Editing an antibody Fv against a CULT domain protein

The target was a CULT domain-containing protein from Maridesulfovibrio, possibly a single domain of it: MNNLSHPTAMSLLKTARDTNSSVRNGLQDDSELNTSKYEQFIICKECEHKLTKPTFAIQVNDSHEHSFFNPHGYVFQLRCFSNASGCLTEGPPSSEFTWFSGYSWQITFCGKCFSHLGWKFTSDSNSFFGLIKDKIKNSAK

The starting Fv, numbered sequentially along each chain, was: VH: EVKLLESGGGLVKPGGSLKLSCTASGINVEKNLMSWVRQIPEKRLEWVASIRGEDNRNYPDSVAGRFTISRDNVRNILYLQMSSLRSEDTALYYCARLGSTDYWGQGTLVTVSS VL: DIVMTQAAFSNPVTLGTSASISCRSTKSHLEHLGVALLYWYLQKPGQSPQLLIYQLKYRASGVPNRFSSSGSGTDFTLRISRVEAEDVGVYYCAQQDGQRRTFGGGTKLEIK

This is the structural model for those sequences.
């Protein structure tokens, strides 16, 4: 397991424990492991760099997918992952306008082409990646 | 301390070739996004090449097909091979690591003149 | 293609007062959540460019807090409170798009 995204120790806001209780590994179903014989990846849509795997998909606040608006009305659809070793995270953690209560965020890029792919969210006890659905895809079969 | 030192600039005629070098210390060129940025003698800064990893090279249209960025990971040296040089390629060429922390060399001057 | 536009000169300022430098982008990925991929550089006479601000609002290491940046969409401003003599130079904005960095034409800070 490649762990490129070790978070900073910073926490700006801790308001709820829903993140801990709602973060669930998608690998809990053994039948899911058996269906991965062809080894799928989640890859960058722009350059096809391997970012993460479907087996790292998680639920945050009881959902794997989330839709959020920015101040300009742009809608981001995010998918949540526990690990994204193909990504590069930069900058200090910030809680400004965070979409996940109790988490600070850091901008996250494709490790190969540097396309903006989403954010790493970090709390006192946990971290995960919210990747923009429109910028990632499953690898070909 | 990070240091980037460019060399290999000089006077060259249009259509000619030149290879620039950037010797790096304090950072690993293999593990960083390394770039060449040129400055036209009056003002303008222009990104002209970047490399990350083995095969991830990028160029603007203004130099694509004429410039090639490469590196020697053992000697920790970044290169810019320039060919089919034109007068508009006359500039001070900086080696740089760009990101949330930037490092810049002092630049090496390339003059393309008949 | 992204174009970054700056006036070539700032309004002249008296030492100890505030200065503002504007930058406009034609189109960008700066509209993503909480992150504008906008950068500010200072090039002092005879020196290489020096990063001042990254990702719109974060000061680079060693940059005093009298430098700040704001803006959204296509319009961005670098503000220098209490301008000092060593702030003289040319200020460039730049926008990141993947690996490329597109620079503005630069704005020269003038002191009265």
């Amino acid at each position: 397991m490649n762990n490129l995204s070790h978070p900073t120790a910073m926490s700006l806001l801790k308001t709820a424990r829903d993140t801990n209780s709602s973060v669930r590994n998608g690998l809990q179903d053994d039948s899911e492991l058996n269906t991965s014989k062809y080894e799928q990846f989640i890859i960058c849509k722009e350059c096809e760099h391997k970012l993460t795997k479907p087996t790292f998909a998680i639920q945050v606040n009881d959902s794997h997918e989330h839709s959020f608006f920015n101040p300009h009305g742009y809608v981001f659809q995010l998918r949540c992952f526990s690990n994204a070793s193909g990504c590069l995270t930069e900058g200090p953690p910030s809680s400004e306008f965070t979409w996940f209560s109790g988490y600070s965020w850091q901008i996250t890029f494709c490790g190969k082409c540097f396309s903006h792919l989403g954010w790493k969210f970090t709390s006192d006890s946990n971290s995960f990646f919210g990747l923009i659905k429109d910028k990632i895809k499953n690898s070909a079969k | 301390e990070v240091k980037l030192l460019e060399s290999g600039g000089g006077l060259v005629k249009p259509g000619g070739s030149l290879k620039l070098s950037c010797t790096a210390s304090g950072i690993n060129v293999e593990k960083n996004l390394m770039s060449w940025v040129r400055q036209i003698p009056e003002k303008r800064l222009e990104w002209v090449a970047s490399i990350r990893g083995e095969d991830n090279r990028n160029y603007p249209d203004s130099v694509a097909g004429r410039f090639t960025i490469s590196r020697d990971n053992v000697r920790n040296i970044l290169y810019l091979q320039m060919s089919s040089l034109r007068s508009e390629d006359t500039a001070l060429y900086y080696c740089a690591r760009l990101g949330s922390t930037d490092y810049w060399g002092q630049g090496t001057l390339v003059t393309v003149s008949s | 293609d992204i174009v970054m536009t700056q006036a070539a000169f700032s309004n002249p300022v008296t030492l100890g007062t505030s200065a503002s430098i504007s930058c406009r982008s034609t189109k960008s990925h700066l509209e993503h959540l909480g992150v504008a991929l906008l950068y500010w550089y200072l090039q002092k006479p005879g020196q290489s460019p020096q990063l001042l601000i990254y990702q719109l609002k974060y000061r680079a290491s060693g940059v005093p807090n009298r430098f700040s940046s704001s803006g959204s969409g296509t319009d961005f401003t670098l503000r220098i409170s209490r301008v000092e003599a060593e702030d003289v130079g040319v200020y460039y904005c730049a926008q990141q798009d993947g690996q490329r960095r597109t620079f503005g034409g630069g704005t020269k800070l003038e002191i009265k």

All structures and binding outcomes here were predicted by a model, not measured in the lab.

The first mutant combined VL E31F, Y54R, K57T and G98V, and was predicted to fall far short of the parent, the best design so far. In the parent, VL E31 made a backbone hydrogen bond to target N70, VL Y54 rested on target P92, VL K57 formed a salt bridge with target E96, and VL G98 grazed target C113, F114 and S115. The mutant could not be placed reliably, so no single edit could be blamed.

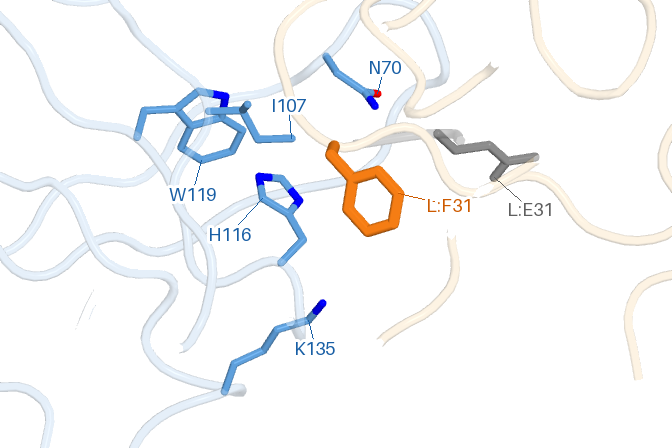
VL E31F, overlaid on the parent's pose near target N70, I107, H116 and W119, with the old side chain gray, the new one orange and target residues blue. Dashes in these pictures mark polar contacts in a single prediction; a bond that most other predictions lack is treated as absent in the text.

Judged against the parent, VL H32V with G98V weakened predicted binding. VL H32 had leaned on target H116, and the mutant's pose was again uncertain. Both mutants carried G98V, hinting that a branched side chain might crowd a spot where glycine only just reached the target.

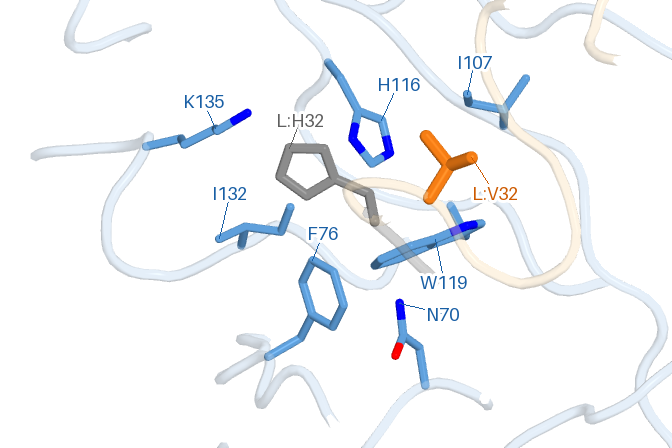
VL H32V near target N70, F76, H116 and W119.

Next to the parent, the VL E31P and Y58F mutant bound about equally well in the prediction. VL P31 touched target Y74 in place of the backbone bond to N70, and the ring at VL 58 moved from target P92 to W105. Neither that bond nor the tyrosine hydroxyl looked essential. The parent was kept.

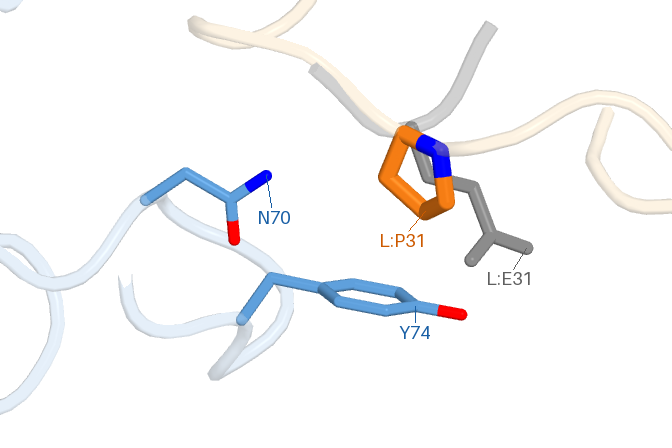
VL E31P with target N70 and Y74.

With VH L33W and R52E plus VL K57M and Q96M in place, the binder was predicted to underperform the parent badly. VH L33 and R52 had both pressed against target F114, and VL Q96 against target F109. The edits added bulk and reversed a charge beside F114 while removing the lysine that paired with target E96. Any of these might have hurt, and no dependable pose emerged to tell them apart.

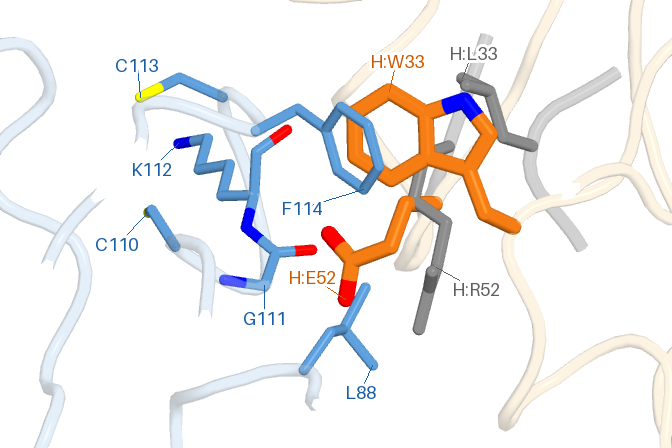
VH L33W and R52E near target G111, K112 and F114.

VH N56Y with VL G34N gave a large gain in predicted binding. In CDR-H2, VH N56 had touched target K112 and hydrogen-bonded to its backbone. Tyrosine gave up that bond but spread across target C47, K112 and C113, a surface that plausibly suited a broad ring. In CDR-L1, VL G34 had made no consistent contact, whereas asparagine lay against target E96 and hydrogen-bonded to it.

VH R52 also gained contact with target K112 and a bond to the backbone of G111, while VL E31 lost its bond to target N70. Either edit, or both, could have driven the gain, and this mutant became the parent.

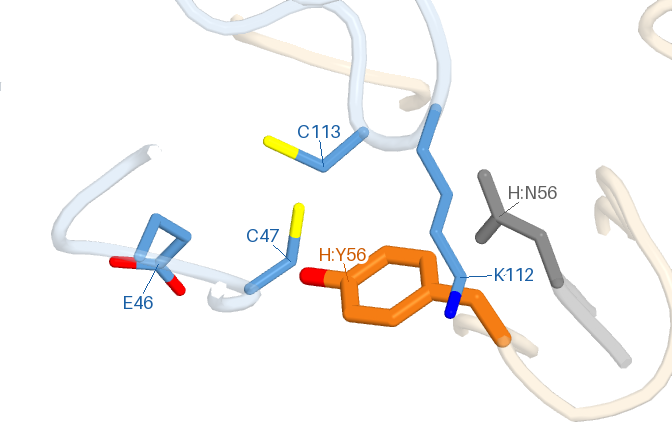
VH N56Y with target C47, K112 and C113.

The mutant carrying VH S100T and VL H32D, L33I and N34D was predicted to bind far worse than its new parent, and had no trustworthy pose. VH S100 and VL H32 had touched the target only lightly, but VL L33 had sat against target F97 and W105. Isoleucine may have fitted those rings poorly, and VL N34D swapped a hydrogen-bond donor for a negative charge likely to repel target E96.

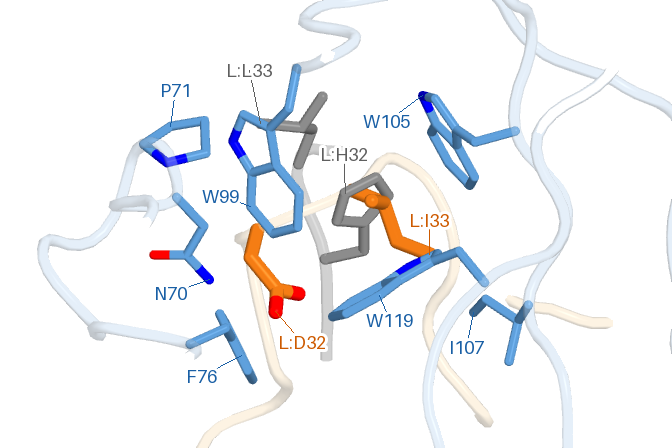
VL L33I and H32D, overlaid on the parent's pose near target N70, W99, W105 and W119.

With VL N34R and K57P, the binder appeared much weaker than the parent in the model. VL R34 replaced the asparagine's hydrogen bond with a salt bridge to target E96 and also reached W105. VL P57, however, lost the lysine's salt bridge and made no lasting contact. Proline may have distorted CDR-L2, or arginine may have been a poor fit despite its charge.

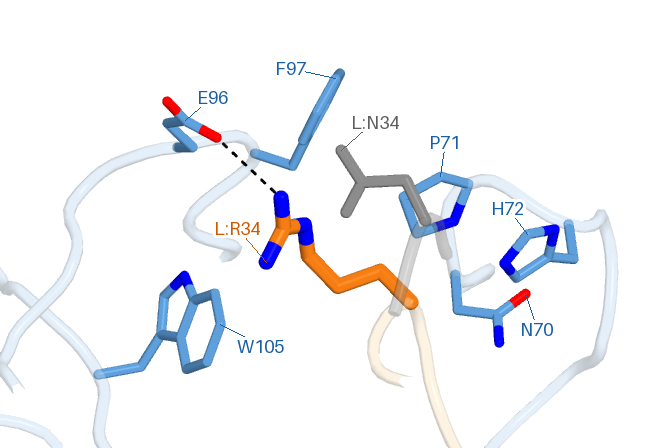
VL N34R near target E96, F97 and W105, with the parent overlaid on the new pose.

Judged against the parent, VL V35P with G98L sharply reduced predicted binding. Proline gave up the contacts of VL V35 with target W105 and I107, while VL L98 pushed up against target E46 and S115. The pose shifted. VL Q96 gained target F114, but VH R52 lost it, VL L33 left target W105, and VL N34 lost its bond to target E96. The shift fitted the idea that VL 98 had little room, though the proline could also have caused it.

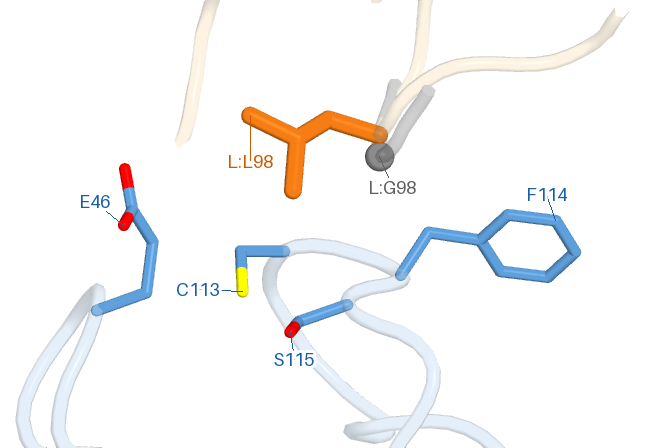
VL G98L with target E46, C113, F114 and S115.

The VH R52Y and VL Y58W mutant was predicted to bind about as well as the parent. VH Y52 lost the arginine's bond to the backbone of target G111 but covered G111, K112 and F114. VL W58 kept target P92 and added S94, while VL N34 eased away from target E96. The larger rings seemed tolerated without any net benefit, and were not carried forward.

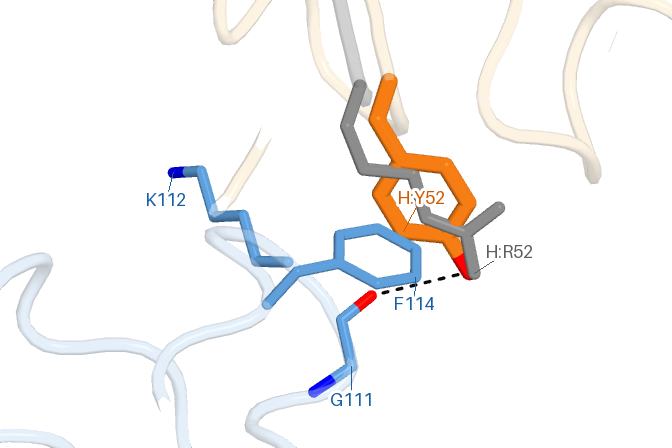
VH R52Y with target G111, K112 and F114.

With VH Y56F and VL L33P, the binder fell behind the parent in the prediction. VH F56 kept the tyrosine's contacts with target C47, K112 and C113. VL P33 held on to target F97 but traded W105 for N70 and P71, and VL N34 sat less closely against target E96. Pulling a leucine off the tryptophan was the more visible cost, though the missing hydroxyl might also have mattered.

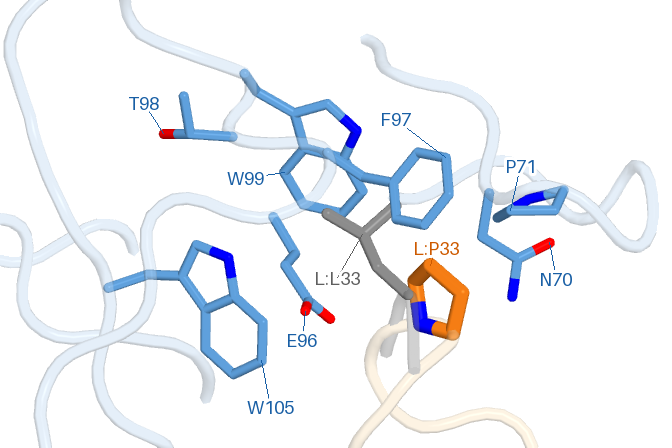
VL L33P near target N70, P71, F97 and W105.

VH G99A with VL S28K lowered predicted binding. Alanine brushed target E90, where glycine had made no regular contact, and lysine turned a glancing touch on target Y74 into close contact and a hydrogen bond. Against these gains, VL N34 lost its snug fit with target E96. The contacts did not clearly explain the decline.

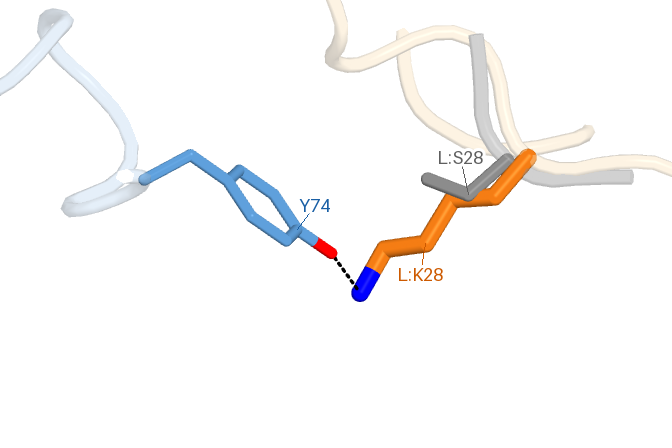
VL S28K with target Y74.

Next to the parent, the VH Y56F and VL Q55R mutant bound far worse in the model. VL R55 touched target I107 as glutamine had, but the pose moved. VH F56 lost target C47, VH R52 lost its hold on target G111 and K112, and VL L33 left target W105. A new salt bridge from VH R97 to target E90 did not make up for it. Since Y56F had kept its contacts earlier, a long, charged side chain beside hydrophobic I107 was the likelier cause of the shift.

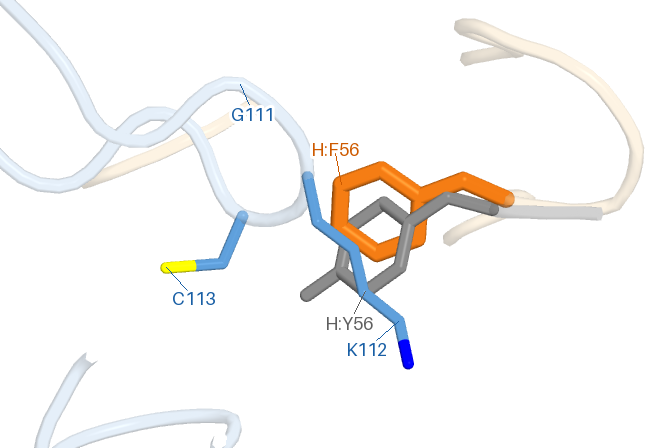
VH Y56F near target G111, K112 and C113, with the parent overlaid on the new pose.

With VL L30Y and K57R, the binder was expected to underperform the parent. VL Y30 still lay against target H72 and Y74 but lost the leucine's backbone bond to N70, and VL N34 loosened against target E96. VL R57 kept the positive charge yet formed no stable salt bridge with E96, a reminder that arginine does not always stand in for lysine.

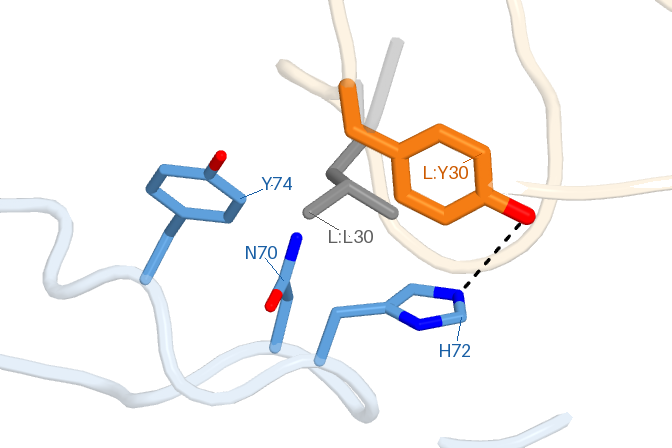
VL L30Y with target N70, H72 and Y74.

Judged against the parent, VH R52T and S100D with VL E31V and Y58F improved predicted binding. VH T52 stayed against target K112 and F114 and moved its hydrogen bond from the backbone of G111 to that of K112. Losing a positive charge beside that lysine may have helped, and VH E54 now settled against target H49 and K112. In CDR-H3, VH D100 bonded to the backbone of target G91, despite sitting near the like charge of E90.

VL E31 had only skimmed the target, whereas valine nestled against target I107 and H116. VL F58 kept target P92, and VL Q96 gained target F109. In exchange, VL L33 left target W105, VL N34 loosened against target E96, and VL Q99 lost a bond to target K112. The gain could not be assigned to one edit, and all four passed into the new parent.

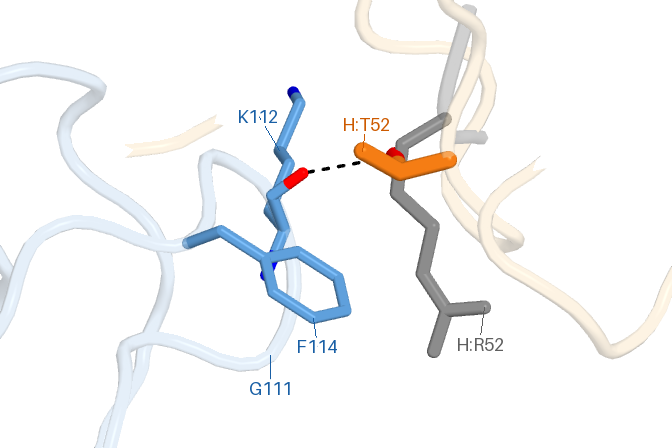
VH R52T with target G111, K112 and F114.

The VL L30P and V35A mutant was predicted to bind better than that parent and replaced it. VL 30 moved from target H72 to F76, and VL 35 from target W105 to F76. VL V31 lost target H116 and VL H32 lost target W105 and W119, but VL L33 took up both tryptophans and made a backbone hydrogen bond to W119. The two compact residues probably let CDR-L1 resettle with its leucine deeper among the aromatic rings.

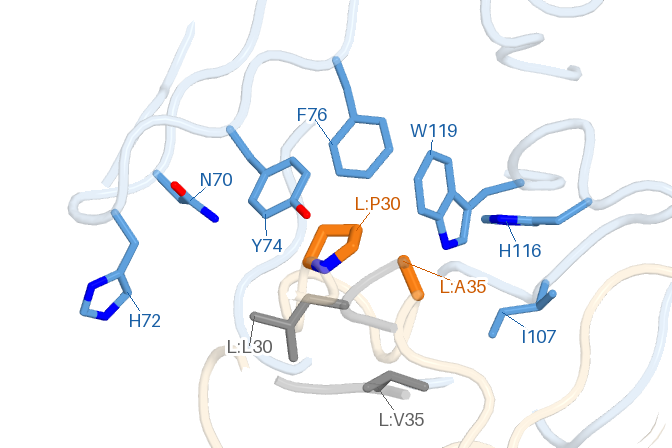
VL L30P and V35A near target H72, F76 and W119.

That mutant was the best overall, with a confident modelled interface and far better predicted binding than the start. It carried VH R52T, N56Y and S100D and VL L30P, E31V, G34N, V35A and Y58F.

Its sequence was: VH: EVKLLESGGGLVKPGGSLKLSCTASGINVEKNLMSWVRQIPEKRLEWVASITGEDYRNYPDSVAGRFTISRDNVRNILYLQMSSLRSEDTALYYCARLGDTDYWGQGTLVTVSS VL: DIVMTQAAFSNPVTLGTSASISCRSTKSHPVHLNAALLYWYLQKPGQSPQLLIYQLKFRASGVPNRFSSSGSGTDFTLRISRVEAEDVGVYYCAQQDGQRRTFGGGTKLEIK

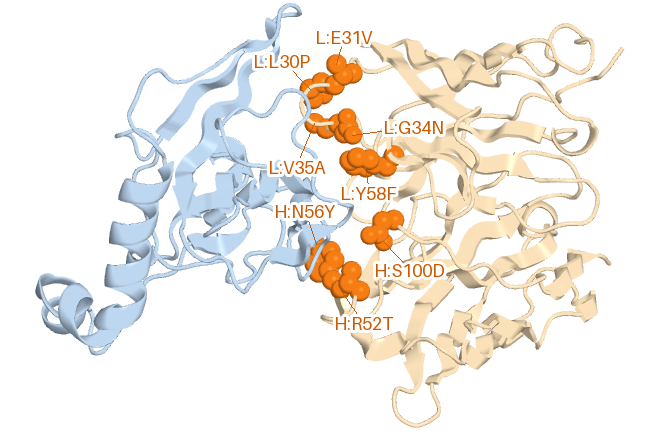
The final complex, with the target pale blue, the binder pale orange and the side chains changed from the start as orange spheres.

The predictions favored a binder that covered two patches. The first was the target's aromatic cluster of F97, W99, W105, W119 and F121, met by leucine at VL 33. Around it they favored compact residues at VL 30 and 35 against target F76, asparagine at VL 34, and uncharged side chains at VL 37, 55 and 96 over target I107 and F109. Aromatic rings at VL 54 and 58 covered target P92, with some freedom of size at 58.

The second patch was target C47, K112, C113 and F114. There the predictions favored tyrosine at VH 56, leucine at VH 33, and a small hydrogen-bonding residue at VH 52, where arginine and tyrosine also seemed workable.

They disfavored mutants that enlarged VL G98, replaced VL L33 or K57, or put a charge at VL 34 or 55, although each such edit came with others. New salt bridges did not ensure better predicted binding, and both mutants that visibly shifted the pose fared far worse.